The target is the adenylosuccinate lyase C-terminal domain-containing protein from bacteria.

Target sequence: MQEALCRELGLQTPLICWHARRDDLIEFVCTLSLVTAAVGNIAHEIITLQRTEIGELEEPHASTKVGSSTMPHKRNPMMCESVLGLARLARQHAALAIDSSLNENERDWSTVQAEWAFVGESCLLAAVALDQIAPVLSGLTVNVERMRANLGLTGGLMLSEAVMMRLAQTMGRLRAHDVVHELAMTSHEDGIPFAQLLVQDPRVSSILSRSQIDQLLDPASYTGLATDMVDRVLSRLATS

Starting minibinder sequence: MSPAARLLMRMQRRIRYLIDNDQFDEANELIYEALDVLNDIEDPEVQREGLQEVIALKIYRGRNLMEYEARNQ

Co-folded model of the target and the binder:
């Protein structure tokens, strides 16, 4: 079977087939490491969005267990952290498998046995990572109000860019960036509405009228699609 | 050692016992509880070491489960 297939594909005898099988094993291990890396990226995103200053996601709790009432109100996403650890281990095993395939003695029995062990470990680590991320995703808490509030902040940053681009037509991009950045920082630090700072600053008001500023800061100009996406997600969570 | 760290050590021993006796679902539930207990460990070094141990137990569970399933086809 194997030799007949090699002849039909124009491949040489079993030695060439052995090289092809090793490349296939390395590719498989690398593919598993890409899968676990994707799982790790999901976990990392959840960790990021669970940070106190963002607060859009929260991994599930073991709140039904004895002793949970003694735990802090703010919880680190330890399930997601464990997934990241698993993803790092899987990457290390893929690197070891690739390194072992570069051994000058391709037909060394100890090298062949090591490669099979690395394939087995790569499969195990991928399975464990998937087993760990599955309950995280199924029990994920979505903080809708925080998502809506943070989208407003993102919309403000997009509107800041719109103002900067309009000012750049007159004062140049670098200076426009510095002016808008300074006023955005002042707005954040002092709690003064950004629109008010723009209207009051002579560097801006000499170029843009009050109505032009209000038009540039109209959320409808930037938030329509993003807001619709958030509302669609909220609708689906409410019906599931 | 803090009370949370002592609790985690007891949980780790129990998790290993459950795995060694092919009680994989019960072990997994206790692994989830151990991850919660890690939040009560204030020392970051101890917390990191504890997380590494729980990851190792999760892998140990996975290996024993795969071997168990291979024996029973």
């Amino acid at each position: 079977m194997q030799e007949a297939l090699c002849r039909e594909l124009g491949l040489q005898t079993p030695l060439i087939c052995w090289h092809a099988r090793r490349d296939d094993l390395i590719e498989f291990v690398c593919t598993l490491s890409l899968v676990t890396a994707a799982v790790g990226n999901i976990a990392h995103e959840i960790i990021t969005l669970q940070r106190t200053e963002i607060g859009e996601l929260e991994e599930p709790h073991a709140s039904t267990k004895v002793g949970s009432s003694t735990m802090p109100h703010k919880r680190n996403p330890m399930m997601c952290e464990s997934v990241l650890g698993l993803a790092r281990l899987a990457r290390q095993h893929a690197a070891l498998a690739i390194d072992s395939s570069l051994n000058e003695n391709e037909r060394d029995w100890s090298t062949v046995q090591a490669e099979w062990a690395f394939v087995g470990e790569s499969c195990l680590l991928a399975a464990v990572a998937l087993d760990q991320i599955a309950p995280v995703l199924s029990g994920l808490t979505v903080n809708v109000e925080r998502m809506r509030a943070n989208l407003g902040l993102t919309g403000g940053l997009m509107l800041s860019e719109a103002v900067m681009m309009r000012l750049a037509q007159t004062m140049g991009r670098l200076r426009a960036h510095d002016v808008v950045h300074e006023l955005a920082m002042t707005s954040h630090e002092d709690g003064i509405p950004f629109a008010q700072l723009l209207v009051q600053d002579p560097r801006v008001s000499s170029i843009l009228s009050r109505s032009q500023i209000d038009q540039l800061l109209d959320p409808a100009s930037y938030t329509g699609l993003a807001t619709d996406m958030v509302d669609r997600v909220l609708s689906r969570l409410a019906t599931s | 050692m803090s009370p949370a760290a002592r609790l985690l050590m007891r949980m780790q021993r129990r998790i290993r016992y459950l795995i060694d006796n092919d009680q994989f679902d019960e072990a997994n539930e206790l692994i989830y509880e151990a991850l919660d207990v890690l939040n009560d460990i204030e020392d970051p070094e101890v917390q990191r070491e504890g997380l590494q141990e729980v990851i190792a137990l999760k892998i140990y569970r996975g290996r024993n489960l795969m071997e168990y399933e291979a024996r029973n086809q």

All structures here are computed models, and the binding outcomes drawn from them are predictions, not measurements.

Asn39Phe in the binder is predicted to impair binding severely. Asn39, on helix 2, lies against target Arg75 and Asn76 and hydrogen-bonds to the backbone of the latter. With phenylalanine, the binder cannot be placed reliably on the target. The ring cannot make that hydrogen bond and may be too bulky for this loop. The starting sequence remains the working design.

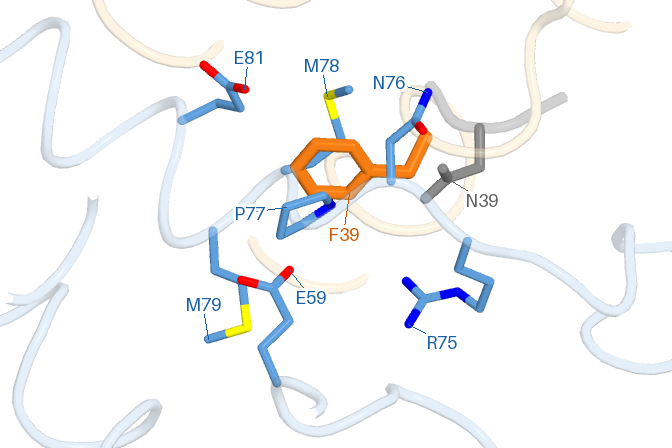
Asn39Phe overlaid on the earlier pose near target Arg75, Asn76 and Met78, with the old side chain gray, the new one orange and target residues blue. Each close-up shows one of several predicted models, with close polar atoms joined by dashes; a bond that most other predictions lack is treated as absent in the text.

Asp36Glu, also on helix 2, is predicted to improve binding. Both acids touch target Ala62 and form a salt bridge with target Arg75, but glutamate adds a hydrogen bond to the Ala62 backbone, probably through the reach of its extra methylene. Elsewhere, binder Glu33 meets target Ser63, while binder Leu51 leaves target Met78. Glu36 enters the working design.

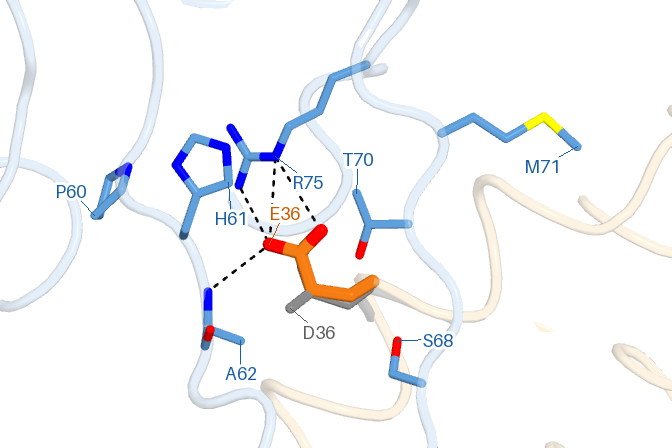
Asp36Glu beside target His61, Ala62 and Arg75.

Asp40Ile + Gln47Glu ranks far worse. Asp40 on helix 2 only grazes target Ser69, Thr70 and Met71, as Gln47 on helix 3 does target Asn76 and Met78. The variant yields no dependable complex, and such faint contacts explain neither the size of the loss nor which replacement causes it.

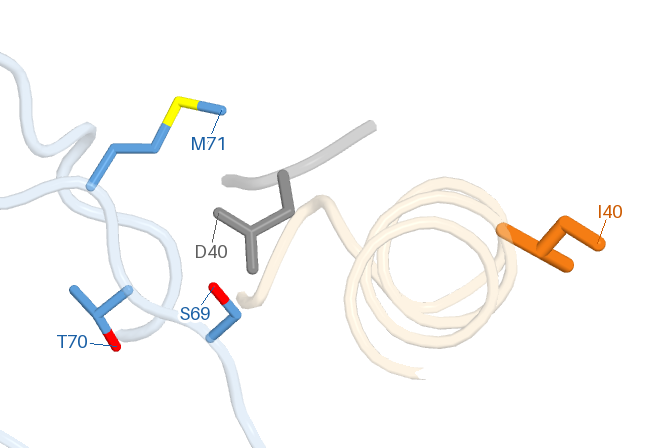
Asp40Ile overlaid on the earlier pose beside target Ser69, Thr70 and Met71.

Glu33Gln + Leu35Ile, both on helix 2, is computed to be unfavorable. Gln33 keeps the glutamate's contact with target Val66 but loses Ser63, while Ile35 meets target Met78 and Met79 as leucine does. Farther off, binder Met66 and Gln73 reach target Leu5 and Arg7, respectively, and binder Glu69 comes close to the like-charged target Glu8. That repulsion, the lost loop contact or isoleucine's shape could each contribute.

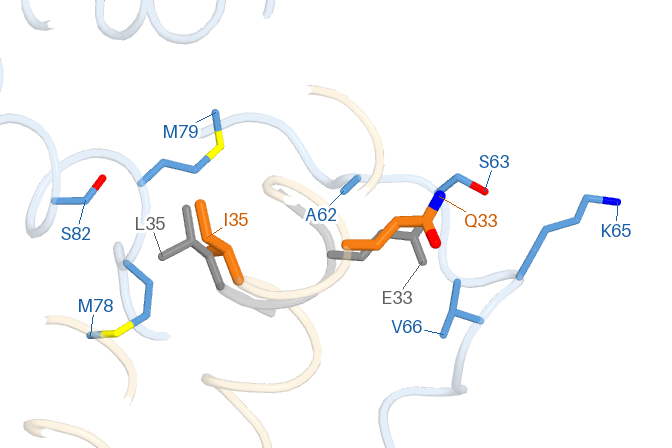
Glu33Gln + Leu35Ile with target Ser63, Val66, Met78 and Met79.

Asp40His + Ile59Ser gives a large predicted loss. Ile59 on helix 3 rests against target Leu86 and Leu125, whereas Asp40 only skims the target loop from Ser69 to Met71. No trustworthy binding mode emerges for the variant. A small polar serine would cover the leucines poorly, but both variants that replace Asp40 fare badly, so the blame stays unresolved.

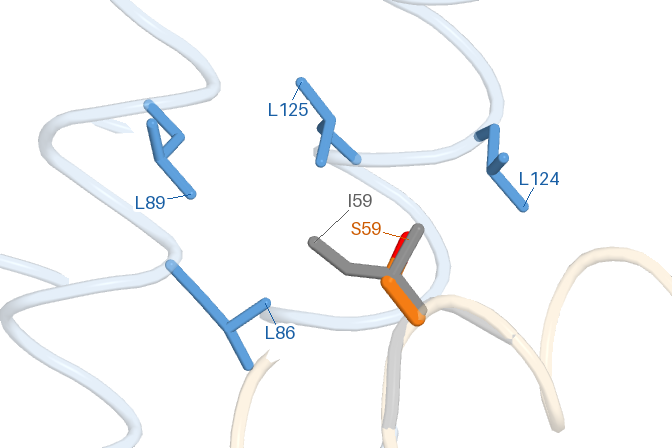
Ile59Ser overlaid on the earlier pose among target Leu86, Leu89, Leu124 and Leu125.

Met11Tyr + Glu33Pro is predicted to bind worse. Met11 on helix 1 sits against target Val66, while tyrosine only brushes that residue and Lys65. Pro33 trades target Ser63 and Val66 for Ala62, which binder Tyr32 now also touches. Looser packing on this loop may matter, as may proline's tendency to disturb a helix.

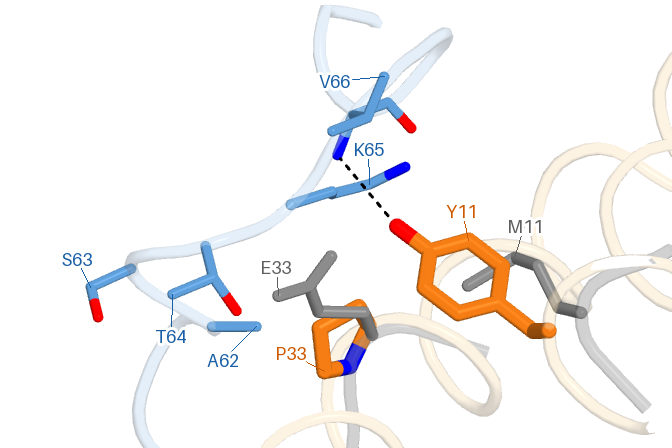
Met11Tyr + Glu33Pro along target residues Ala62 to Val66.

Tyr32Phe + Lys58Met brings a large predicted gain. On helix 2, Phe32 keeps the ring's contacts with target Met79, Gln132 and Pro135 but lacks tyrosine's hydrogen bond to Gln132. On helix 3, Met58 lies against target Ser82 and Gln132, to which lysine donates hydrogen bonds. Those bonds may not repay the cost of stripping water from a hydroxyl and a charged amine, though neither replacement is tested alone. Both are carried forward.

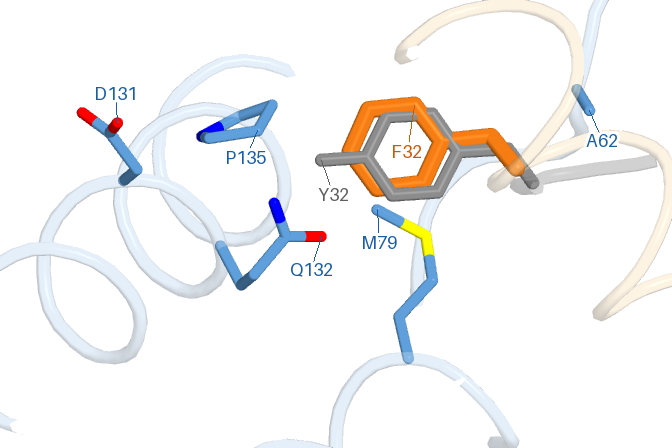
Tyr32Phe next to target Met79, Gln132 and Pro135.

Glu36Gln + Met58His is computed to be strongly unfavorable. Gln36 hydrogen-bonds to target His61 but gives up the salt bridge with Arg75 and the backbone bond to Ala62. His58 stays on target Gln132 and exchanges Ser82 for Leu86 and Val128. Losing the charge pair is a plausible cause, although the histidine may share responsibility.

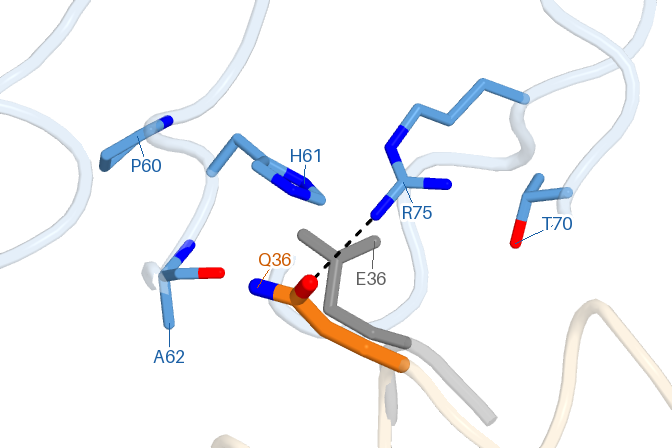
Glu36Gln with target His61, Ala62 and Arg75.

Gln47Arg + Arg48Glu, on helix 3, ranks about the same and is not kept. Arg47 touches target Met78 as glutamine does, and position 48 has no lasting target contact with either charge. Binder Asn39 gains a hydrogen bond to target Asn76, without evident benefit.

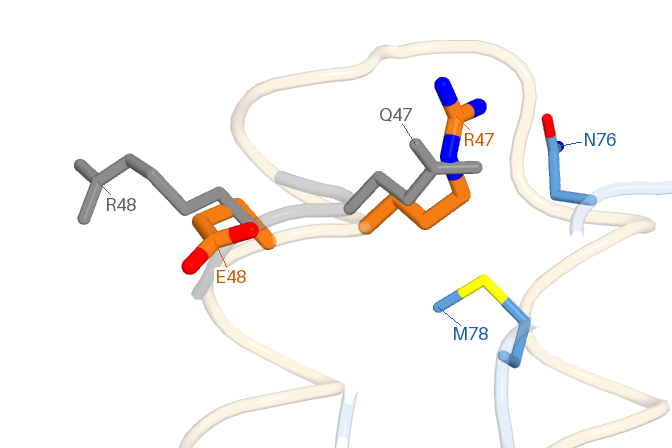
Gln47Arg + Arg48Glu shown with target Asn76 and Met78.

Met58Lys + Met66Arg is predicted to bind far worse. Lys58 regains its hydrogen bonds to target Ser82 and Gln132 and also touches Val128. Near the end of helix 3, Arg66 all but loses methionine's contact with target Leu124. Each replacement puts a charge beside nonpolar surface, which may explain the loss.

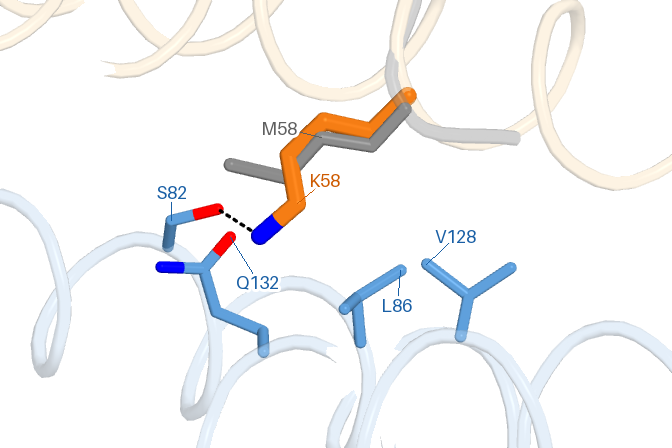
Met58Lys among target Ser82, Leu86, Val128 and Gln132.

Met58Gln + Met66Phe is computed to be favorable. Gln58 hydrogen-bonds to target Ser82 and Gln132 without carrying lysine's charge. Phe66 keeps target Leu124 and extends onto Glu8 and Ala127. Binder Glu33 and Leu35 also pick up target Thr64 and Ser82, respectively, while binder Asn39 loses target Arg75. The neutral hydrogen bonds, the broader packing or both could account for the gain, and the pair joins the working design.

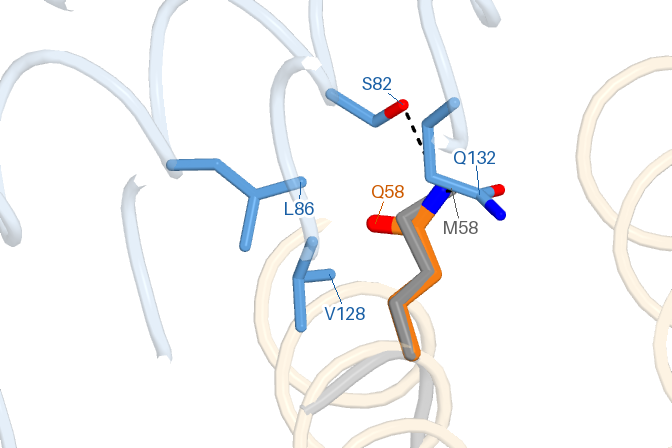
Met58Gln among target Ser82, Leu86, Val128 and Gln132.

Arg63Glu leaves predicted binding essentially unchanged. Reversing this charge on helix 3 removes the salt bridge with target Glu121 but preserves contact with target Leu124. The bridge therefore seems to add little, as is common for charge pairs open to water. The working design keeps Arg63.

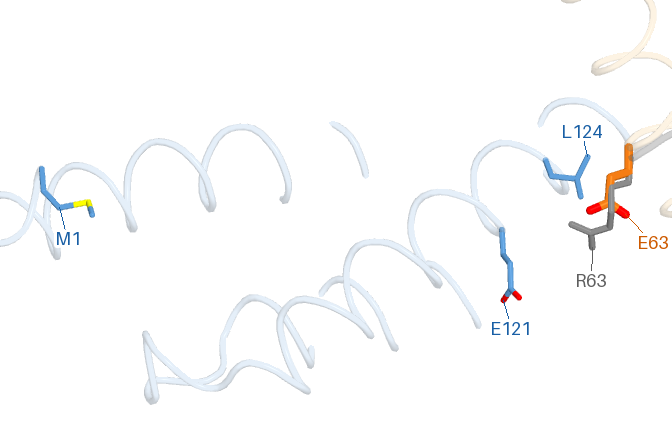
Arg63Glu near target Met1, Glu121 and Leu124.

Leu38Phe + Leu51Phe is computed to be neutral and is set aside. Like the leucines, Phe38 on helix 2 meets target Met78, and Phe51 on helix 3 meets target Met78, Glu81 and Ser82. The larger rings find no new partners, while binder Asn39 and Phe66 lose their packing against target Asn76 and Glu8, respectively.

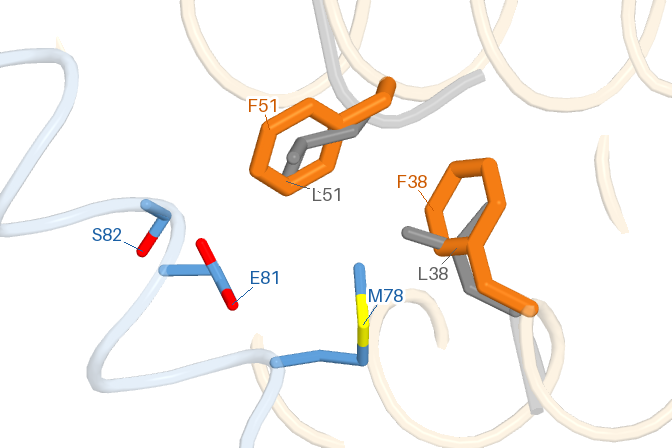
Leu38Phe + Leu51Phe around target Met78, Glu81 and Ser82.

Ile55Asn + Arg63His, both on helix 3, ranks worse. Asn55 retains isoleucine's contacts with target Ser82 and Leu86 and adds hydrogen bonds to the serine's side chain and backbone. His63 stays on target Leu124, with a hydrogen bond to Glu121 in place of the salt bridge, and binder Asn39 regains target Arg75. Since position 63 tolerates glutamate, the likelier cost is a polar amide against target Leu86.

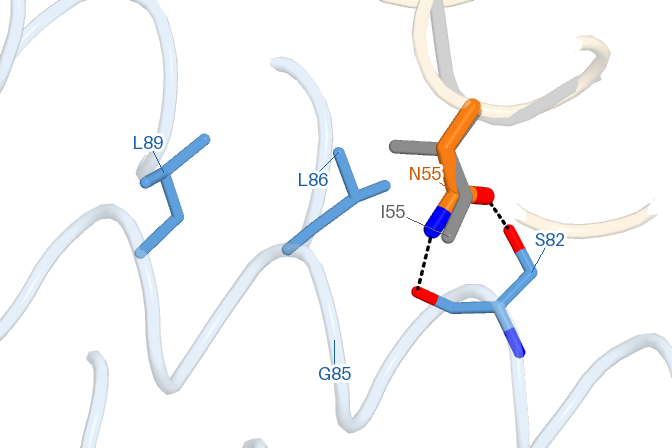
Ile55Asn facing target Ser82, Gly85, Leu86 and Leu89.

Leu35Ile + Arg63Glu is predicted to impair binding. Ile35 holds target Met78 and Met79 but loses Ser82, Glu63 again forfeits the bridge to target Glu121, and binder Phe66 leaves target Glu8. Arg63Glu alone is neutral, which points to Leu35Ile. Both variants containing it rank worse, suggesting that a side chain branched next to the backbone fits less well against the methionines.

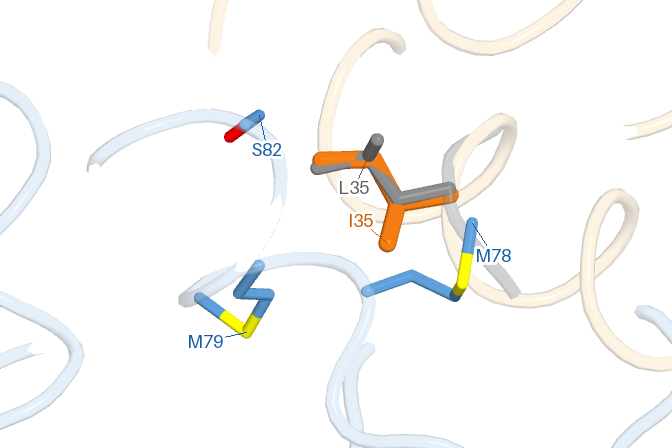
Leu35Ile against target Met78, Met79 and Ser82.

Arg61Lys, on helix 3, shows no clear predicted gain or loss. Either side chain forms a salt bridge with target Asp131, so the two appear interchangeable here. Binder Asn39 also recovers contact with target Arg75. Arg61 is retained.

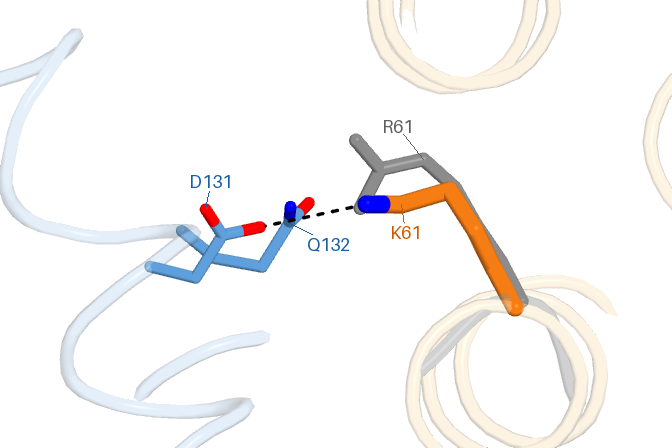
Arg61Lys beside target Asp131 and Gln132.

Ile31Thr + Ala70Asp ranks level with the working design and is not adopted. Ile31 on helix 2 scarcely reaches target Gln132, and Ala70 on helix 3 touches target Ala4. Neither new residue holds a steady contact, and binder Phe66 slips off target Glu8, suggesting that these peripheral contacts matter little.

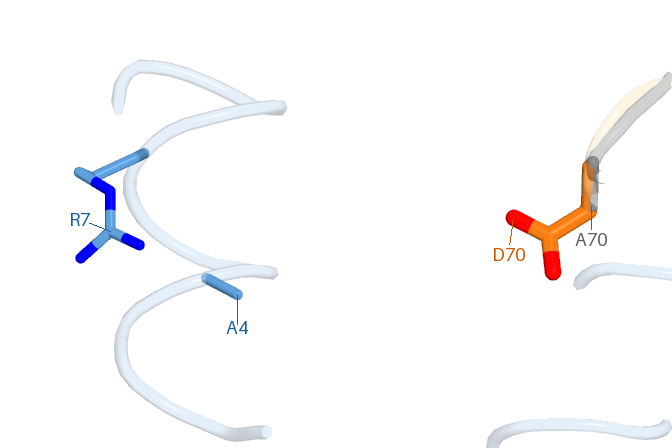
Ala70Asp shown with target Ala4 and Arg7.

The best design overall carries Tyr32Phe + Asp36Glu + Lys58Gln + Met66Phe and is predicted to bind far better than the starting minibinder.

Final sequence: MSPAARLLMRMQRRIRYLIDNDQFDEANELIFEALEVLNDIEDPEVQREGLQEVIALQIYRGRNLFEYEARNQ

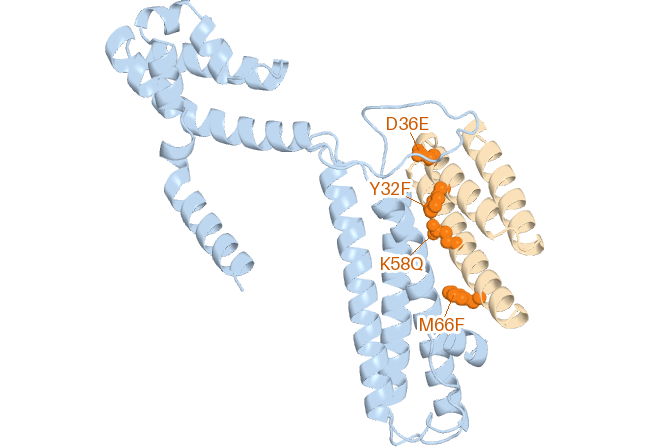
The whole final complex, with the target pale blue, the binder pale orange and the side chains that differ from the start as orange spheres.

The predictions favor a binder that covers the target's nonpolar helical surface with helices 2 and 3 and anchors to the neighboring loops through polar side chains. At the loops, they favor glutamate at binder position 36, reaching both target Arg75 and the Ala62 backbone, and asparagine at 39, bonded to the backbone of target Asn76. Both preferences rest on single replacements.

On the helical surface, where the evidence comes from paired replacements, the models favor binder Phe32 against target Met79 and Pro135, and binder Leu35 against target Met78 and Met79. They also favor nonpolar side chains at binder positions 55 and 59 over target Leu86, and at 66 over target Leu124. Binder position 58 does best with a flexible, uncharged residue, methionine or glutamine, between target Ser82 and Gln132. There is more latitude at binder positions 38 and 51, which accept leucine or phenylalanine, at 61, which accepts arginine or lysine, and at 47, 48 and 63, which tolerate changes of charge.

The predictions argue against a bulky ring at binder position 39 and isoleucine at 35. Less certainly, they disfavor neutralizing Glu36, replacing Glu33 or Asp40, making 55 or 59 polar, and placing positive charge at 58 or 66. Extra hydrogen bonds do not ensure a predicted gain when they come at the expense of nonpolar packing.